Interviewer: A leucine in a loop of the target, a cupin from Bacillota, sits at the heart of the site this nanobody covers.

The target sequence is: MKKFVFKDYFHEPEGKISKRMLSKSDNVIAFVLNIAKGEILPGHTHLTSTLFLQVMEGNAKVITDGNETSLQVGELMQVEGPESLQVINCGEEVLRLFVTISPMGSEAFATDANV

The starting nanobody is: EVQLVESGGGLVQPGRSLTLSCAASGFTVSSSDMGWYRQAPGKQRELVAAIGSGRIIYADSVKGRFTISRDNAKNSIYLQMNSLRPEDTALYYCAREEARTPYSSTLYWGQGTQVTVSS

Folding the sequences together gives this model.
Amino acid sequence: MKKFVFKDYFHEPEGKISKRMLSKSDNVIAFVLNIAKGEILPGHTHLTSTLFLQVMEGNAKVITDGNETSLQVGELMQVEGPESLQVINCGEEVLRLFVTISPMGSEAFATDANV
Amino acid sequence: EVQLVESGGGLVQPGRSLTLSCAASGFTVSSSDMGWYRQAPGKQRELVAAIGSGRIIYADSVKGRFTISRDNAKNSIYLQMNSLRPEDTALYYCAREEARTPYSSTLYWGQGTQVTVSS
Repeated sequence: MKKFVFKDYFHEPEGKISKRMLSKSDNVIAFVLNIAKGEILPGHTHLTSTLFLQVMEGNAKVITDGNETSLQVGELMQVEGPESLQVINCGEEVLRLFVTISPMGSEAFATDANV
Repeated sequence: EVQLVESGGGLVQPGRSLTLSCAASGFTVSSSDMGWYRQAPGKQRELVAAIGSGRIIYADSVKGRFTISRDNAKNSIYLQMNSLRPEDTALYYCAREEARTPYSSTLYWGQGTQVTVSS
């Protein structure tokens, strides 16, 4: 068993986006995305995975296969991997997203990053 | 250089079967998520089937009729298409998903192979 505190993964983006891994395994990866005000996670897919996205702080505009949905604190979104996923920080603060991807798919998605 | 070369398309009658092949070079098919997409005239390209390290995915419209498979020794993926219908008529593309960064991926496409299902 391992306990996490979300705020430990709230990183201030040095540029556009900061990704902080909580957990990595073949069956699931879990991480926080910290997206600077006005920035965008570009559209992409995860062909063989299912994703859950939860807003912990801020406000998101989420585009899946061209369909726009707002996502705010207290809301959770499930995305199937073949759907194109784009996330826009439409709020005035850093957007903090908790994300899980199951199964892991590419190992490139399972690493810390700053962009 | 990454290349995807599709083959096996053709003209077939409804109810018949066809096998599509995609030969890959410049990467190992076992290390990538791979898929078959199709595009009918005037429509957007859509996923038909995908195969990766985690699972196999099918579009609802083809479940039970189509089977995706991978042959690592031949560095190829296949699409077995049974019980073909006129609405399966499309240009079929082999695709590779490459995640070169921790936050995005890119799809790479072959040239496509035409499947026409008609009386």

Numbering is sequential along each chain, not by an antibody scheme. How does the binder meet that leucine?

Designer: Target Leu47 lies against binder Asp33 and Glu97, while more of CDR3 reaches toward the target's C-terminal end. These structures and every shift in binding are computed, not measured. Each round builds on the best design so far, the parent sequence.

Interviewer: What does p.Gly54Arg do in CDR2?

Designer: Computed binding goes up. Glycine makes no lasting contact, whereas arginine reaches target Pro103 and forms a salt bridge with target Asp26. Pairing those charges probably helps, and Arg54 joins the parent sequence.

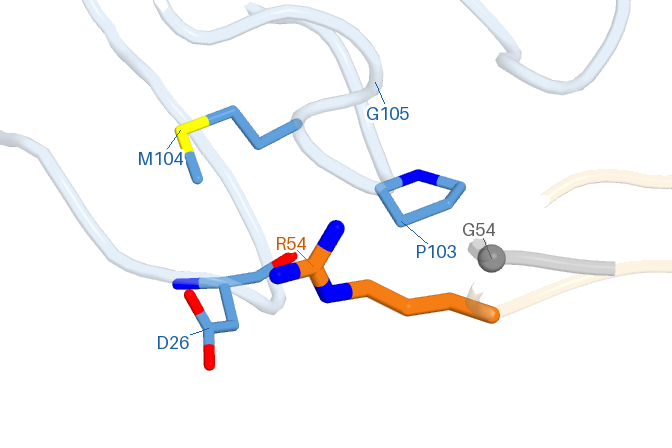
The p.Gly54Arg change near target Asp26 and Pro103, with the old residue gray, the new side chain orange and target residues blue. Dashes in these pictures mark polar contacts in a single prediction; the text follows the consensus of the predictions, so the two can differ.

Interviewer: And p.Asp33Asn in CDR1?

Designer: It ranks about level. Asparagine, like aspartate, rests against target Leu47 and Thr48 and hydrogen-bonds to the threonine, suggesting that shape and polarity matter more here than charge. Asp33 stays.

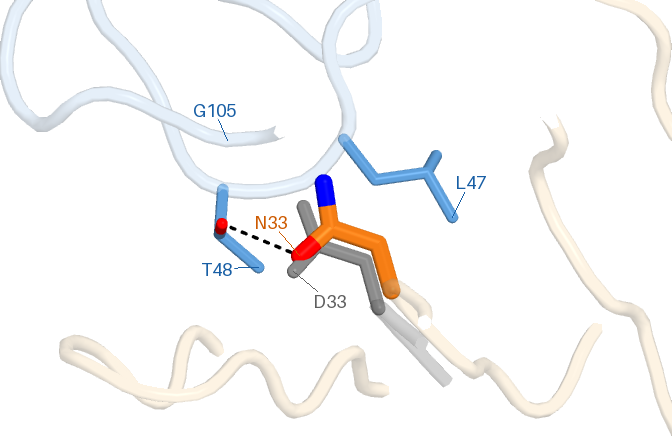
The p.Asp33Asn change beside target Leu47 and Thr48.

Interviewer: What about p.Asp33Ser with p.Ala50Tyr in CDR2?

Designer: Predicted affinity is far lower, so neither is kept. No reliable bound arrangement emerges to explain it. Serine may fall short of target Thr48, or tyrosine may crowd a loop that alanine only grazes.

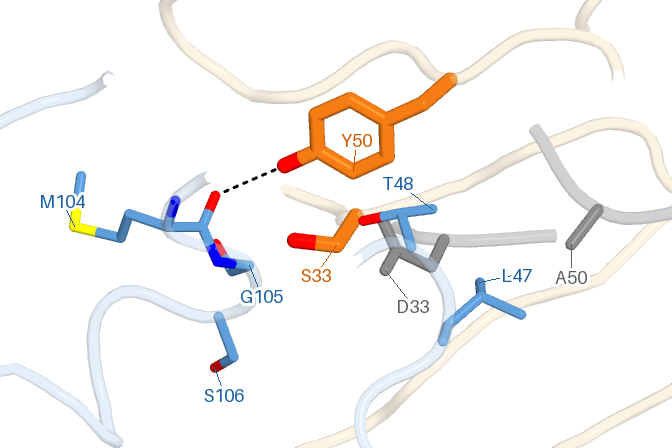
The p.Asp33Ser and p.Ala50Tyr changes near target Leu47, Thr48 and Met104.

Interviewer: How does p.Pro102Gly fare in CDR3?

Designer: Computed binding is essentially unchanged. The backbone still hydrogen-bonds to target Lys19, and proline's contact with target Ala113 gives way to a backbone hydrogen bond with target Ala108. Neighboring binder Tyr103 loses contacts, so gains and losses may cancel. The parent sequence stands.

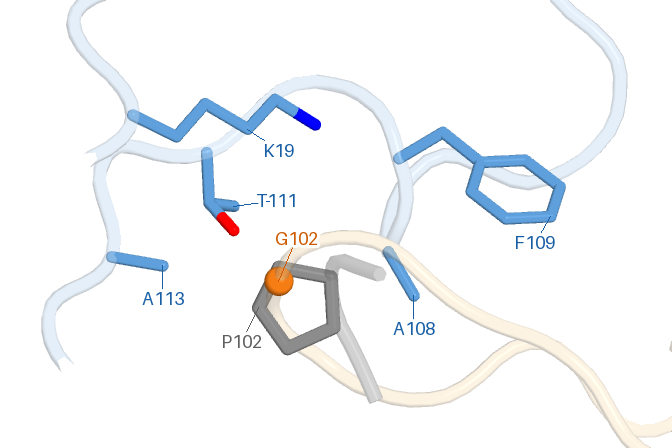
The p.Pro102Gly change with target Lys19, Ala108 and Ala113.

Interviewer: Suppose p.Pro102Gly comes with p.Ser104Val?

Designer: That is a better predicted binder, and both carry forward. Valine keeps serine's contact with target His44 and adds target Leu41, while Gly102 hydrogen-bonds through its backbone to target Ala108 and Thr111. Since glycine alone is neutral, valine's hydrophobic packing likely supplies the gain, perhaps helped by a more flexible loop.

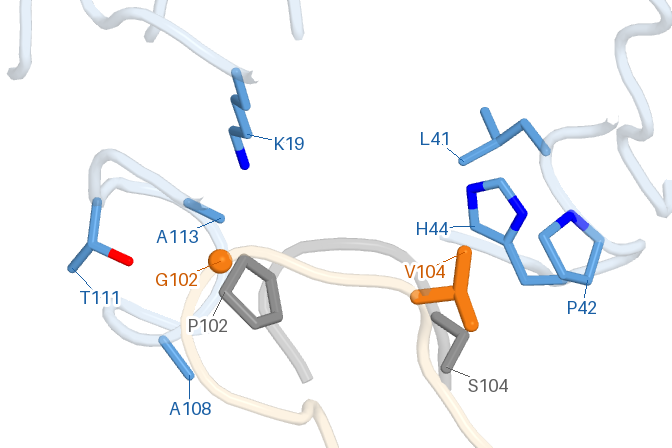
The p.Pro102Gly and p.Ser104Val changes with target Leu41, His44 and Ala108.

Interviewer: What happens between them, with p.Tyr103Ile?

Designer: Predicted affinity holds steady. Tyrosine lies against target Pro42 and Val115; isoleucine keeps the valine and trades the proline for target Ile17, Lys19 and Ala113. Either hydrophobic shape seems acceptable, and Tyr103 remains.

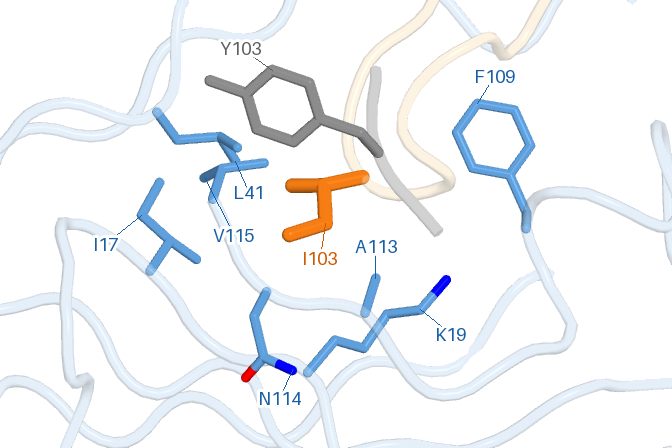
The p.Tyr103Ile change among target Ile17, Lys19, Ala113 and Val115.

Interviewer: And p.Ala50Tyr together with p.Tyr103Ile?

Designer: Computed binding goes down sharply, and the pair is dropped. Tyr50 presses on target Thr48, and binder Asp33 leaves target Leu47 and Thr48 for target Ser106. Isoleucine alone is tolerated, so the likely cause is the bulky ring displacing Asp33.

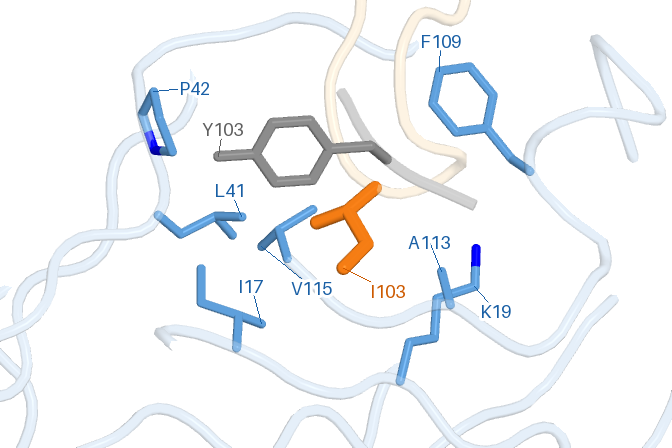
The p.Tyr103Ile change near target Ile17, Pro42 and Val115.

Interviewer: What comes of p.Arg54Val plus p.Gly102Ala?

Designer: It ranks lower and is set aside. Valine loses the salt bridge to target Asp26 and hydrogen bonds to the target backbone at Met104 and Gly105. Ala102 bonds to target Lys19 instead of Ala108 and Thr111, and binder Val104 loses target Leu41. Either change could be responsible.

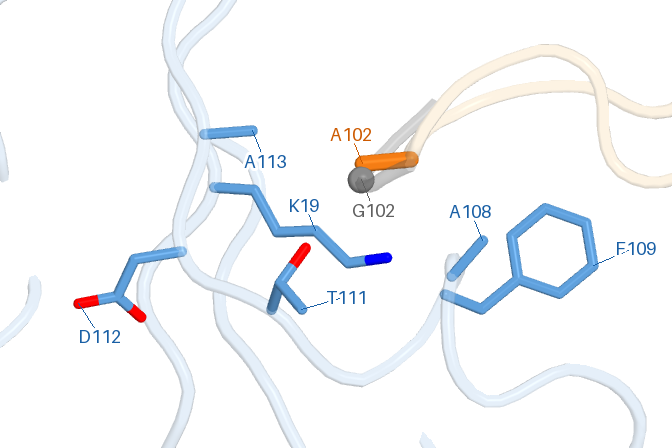
The p.Gly102Ala change with target Lys19, Ala108 and Thr111.

Interviewer: How about p.Arg55Gln in CDR2?

Designer: The ranking hardly moves, so Arg55 stays. Arginine hydrogen-bonds to target Thr50, glutamine to the backbone of target Thr48, and both touch target Pro103. A long polar side chain apparently serves without a charge.

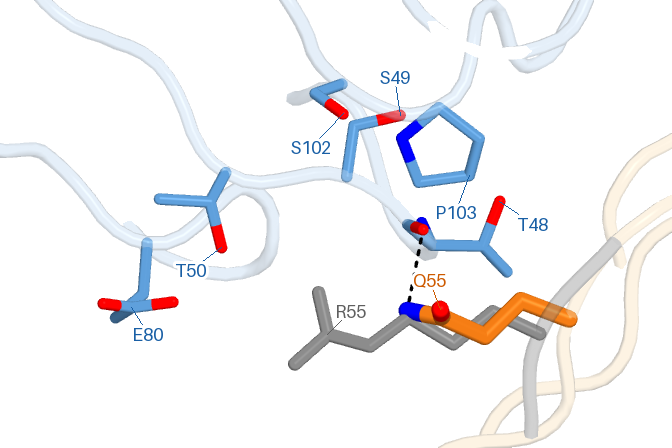
The p.Arg55Gln change beside target Thr48, Thr50 and Pro103.

Interviewer: What about a round with p.Ala50Ile and p.Arg54Trp?

Designer: Together they are predicted to diminish binding, and neither is retained. Isoleucine meets target Leu47. Tryptophan covers much the same surface as arginine but cannot form the salt bridge to target Asp26, and binder Arg55 loses target Thr50 and Pro103. Lost charge and added bulk are both plausible causes.

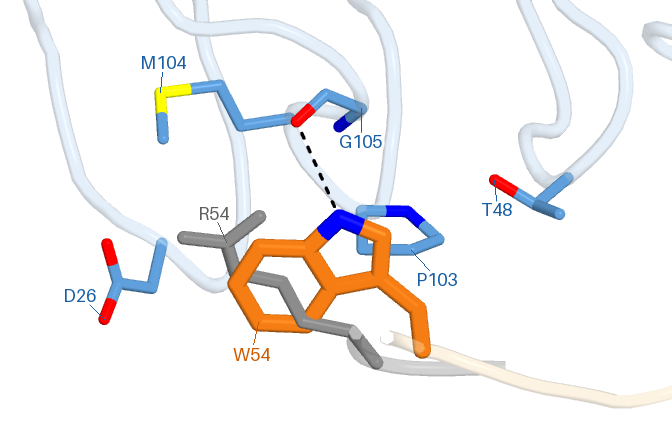
The p.Arg54Trp change near target Asp26, Pro103, Met104 and Gly105.

Interviewer: And p.Arg55Phe with p.Leu107Gly in CDR3?

Designer: It is a far poorer predicted binder and is discarded. Its placement is too uncertain to read contacts from. In the parent sequence, Arg55 hydrogen-bonds to target Thr50 and Leu107 leans on target Leu47; phenylalanine cannot make that bond, and glycine has no side chain to pack.

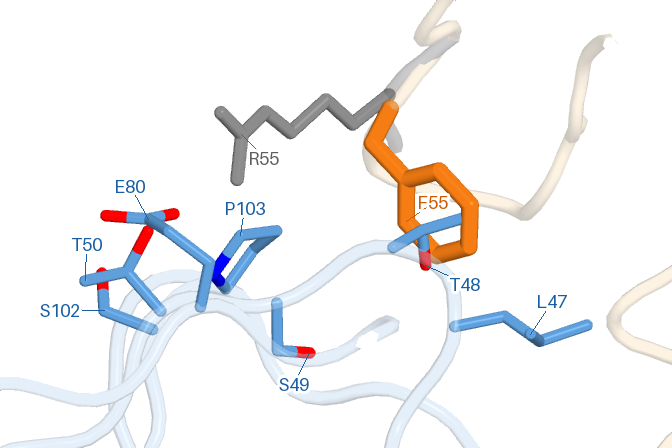
The p.Arg55Phe change, overlaid on the parent's pose, near target Thr48, Thr50 and Pro103.

Interviewer: What does p.Ala99Pro do in CDR3?

Designer: Predicted affinity is lower, so alanine stays. Proline keeps the contact with target Phe109 and adds target Ser106 and Ala108, so contacts don't explain the loss. Its ring may constrain the loop unfavorably.

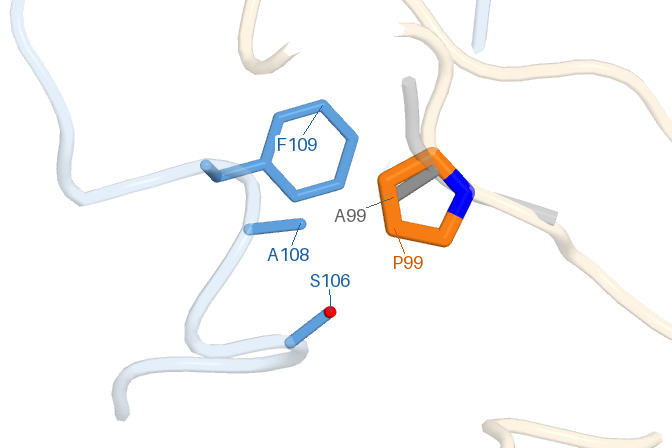
The p.Ala99Pro change beside target Ser106, Ala108 and Phe109.

Interviewer: And p.Ile57Val in CDR2 with p.Ala99Phe?

Designer: This pair is predicted to boost binding, and both enter the parent sequence. Phe99 touches target His46 and Ser106 as well as Phe109, an aromatic neighborhood that plausibly suits its ring. Binder position 57 shifts from target Pro82 to Thr48, and binder Arg54 gains a salt bridge with target Glu107. The credit can't be divided.

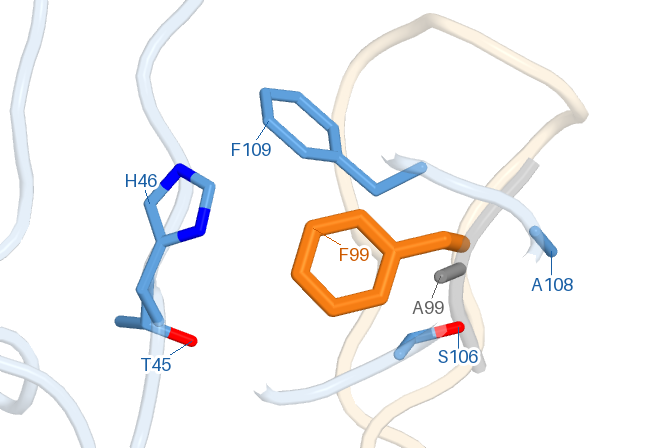
The p.Ala99Phe change among target His46, Ser106 and Phe109.

Interviewer: What follows from p.Arg54Leu with p.Thr101Gly in CDR3?

Designer: Computed binding goes down, and the parent sequence stands. Leucine still touches target Asp26 and Pro103 but lacks arginine's salt bridges and hydrogen bonds. Binder position 101 only skims the target either way. The polar losses could explain it, though glycine may also loosen the loop.

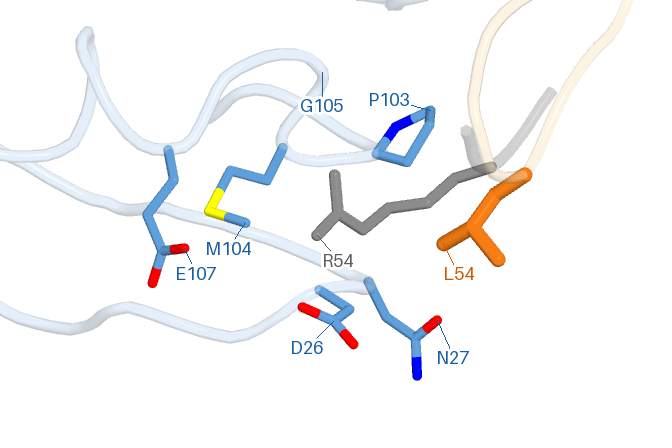
The p.Arg54Leu change near target Asp26, Pro103 and Glu107.

Interviewer: How do p.Arg55Asn and p.Gly102Ala fare?

Designer: They rank lower and are left behind. Asparagine hydrogen-bonds to the backbone of target Thr48 rather than to Thr50, much like the tolerated glutamine. Alanine gains contact with target Phe109 and Thr111 but loses the backbone bond to target Ala108. That loss may matter, but neither change is isolated.

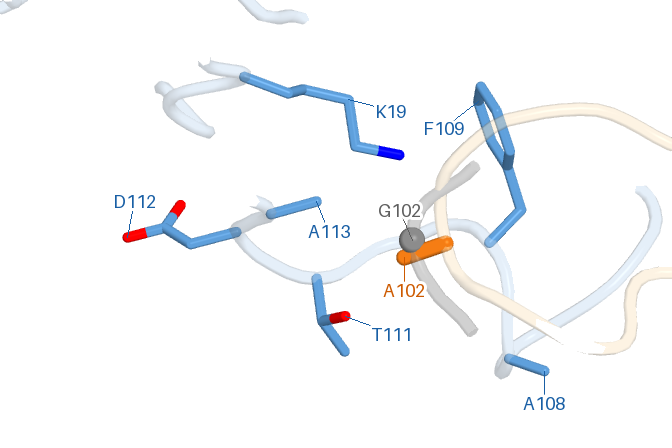
The p.Gly102Ala change beside target Ala108, Phe109 and Thr111.

Interviewer: And p.Gly102Glu by itself?

Designer: Predicted affinity is much lower, so glycine remains. The backbone bond to target Lys19 survives, while that to target Ala108 goes. Proline also lacks the latter yet matches glycine, so I suspect the long, charged side chain is itself hard to accommodate.

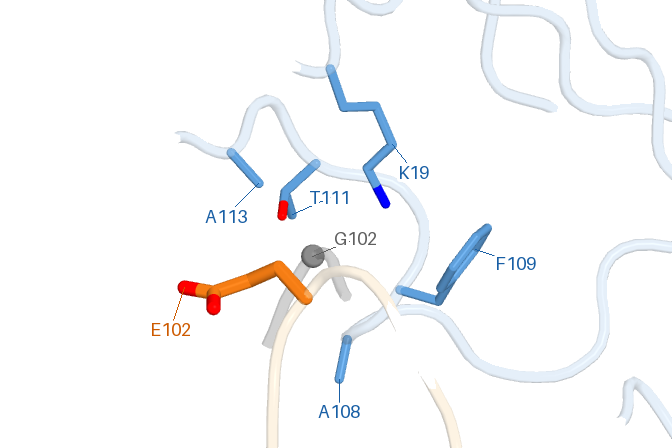
The p.Gly102Glu change with target Lys19 and Ala108.

Interviewer: What about p.Glu97Asp with p.Arg100His, both in CDR3?

Designer: The design ranks far lower, and neither is adopted. Aspartate still hydrogen-bonds to target Thr45 but no longer to the target backbone at His46 and Leu47, and binder Leu107 loses that leucine too. Arg100 only brushes target Val115, and histidine makes no stable contact. The shorter acid is a plausible cause, though histidine may contribute.

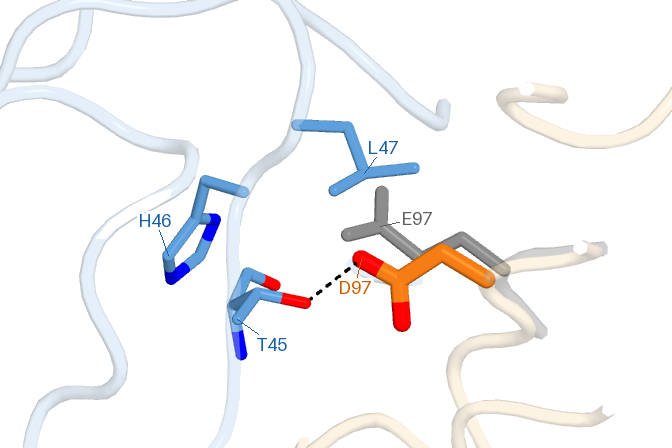
The p.Glu97Asp change beside target Thr45, His46 and Leu47.

Interviewer: And p.Asp33Ile with p.Phe99Leu?

Designer: Computed binding goes down steeply, leaving the parent sequence as it is. Isoleucine keeps target Leu47 but forfeits the hydrogen bond to target Thr48. Leucine keeps target Phe109 but swaps target His46 and Ser106 for Ala108, which loses its backbone bond to binder Gly102. Both changes may cost something.

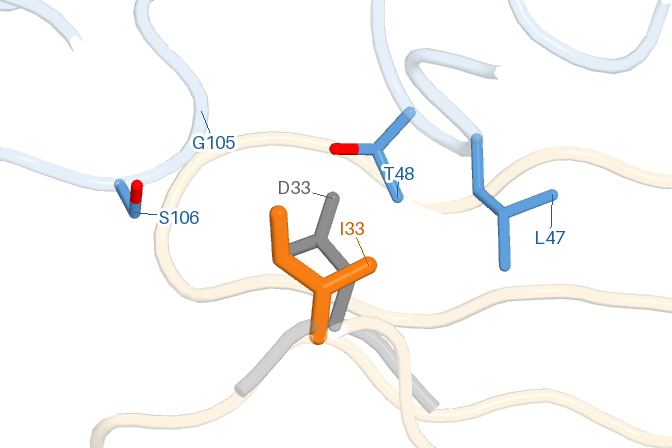
The p.Asp33Ile change near target Leu47, Thr48 and Gly105.

Interviewer: Which design comes out best overall?

Designer: The one carrying p.Gly54Arg, p.Ile57Val, p.Ala99Phe, p.Pro102Gly and p.Ser104Val. It ranks far higher than the start, with a confidently predicted interface.

Its sequence is: EVQLVESGGGLVQPGRSLTLSCAASGFTVSSSDMGWYRQAPGKQRELVAAIGSRRIVYADSVKGRFTISRDNAKNSIYLQMNSLRPEDTALYYCAREEFRTGYVSTLYWGQGTQVTVSS

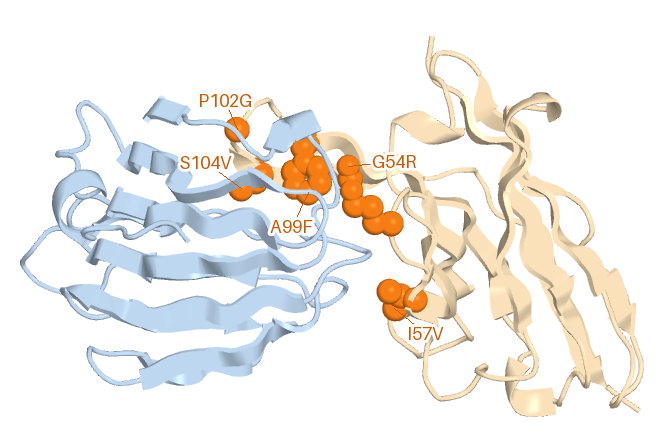
The whole final complex, with the target pale blue, the binder pale orange and side chains that differ from the start as orange spheres.

Interviewer: So what does this target want from a binder?

Designer: Along the target loop from Thr45 to Thr48, the predictions favor hydrogen bonds from binder Glu97 and from aspartate or asparagine at binder position 33, with a small Ala50 and hydrophobic Leu107 beside target Leu47. In CDR2, they favor Arg54 facing target Asp26 and Glu107, and arginine or glutamine at 55. In CDR3, they favor aromatic Phe99, glycine at 102, tyrosine or isoleucine at 103, and Val104 against target Leu41.

They argue most directly against binder Tyr50, Pro99 and Glu102. Hydrophobic replacements for binder Arg54 or Asp33 and a shorter acid at 97 also look unfavorable, though that evidence comes only from paired changes.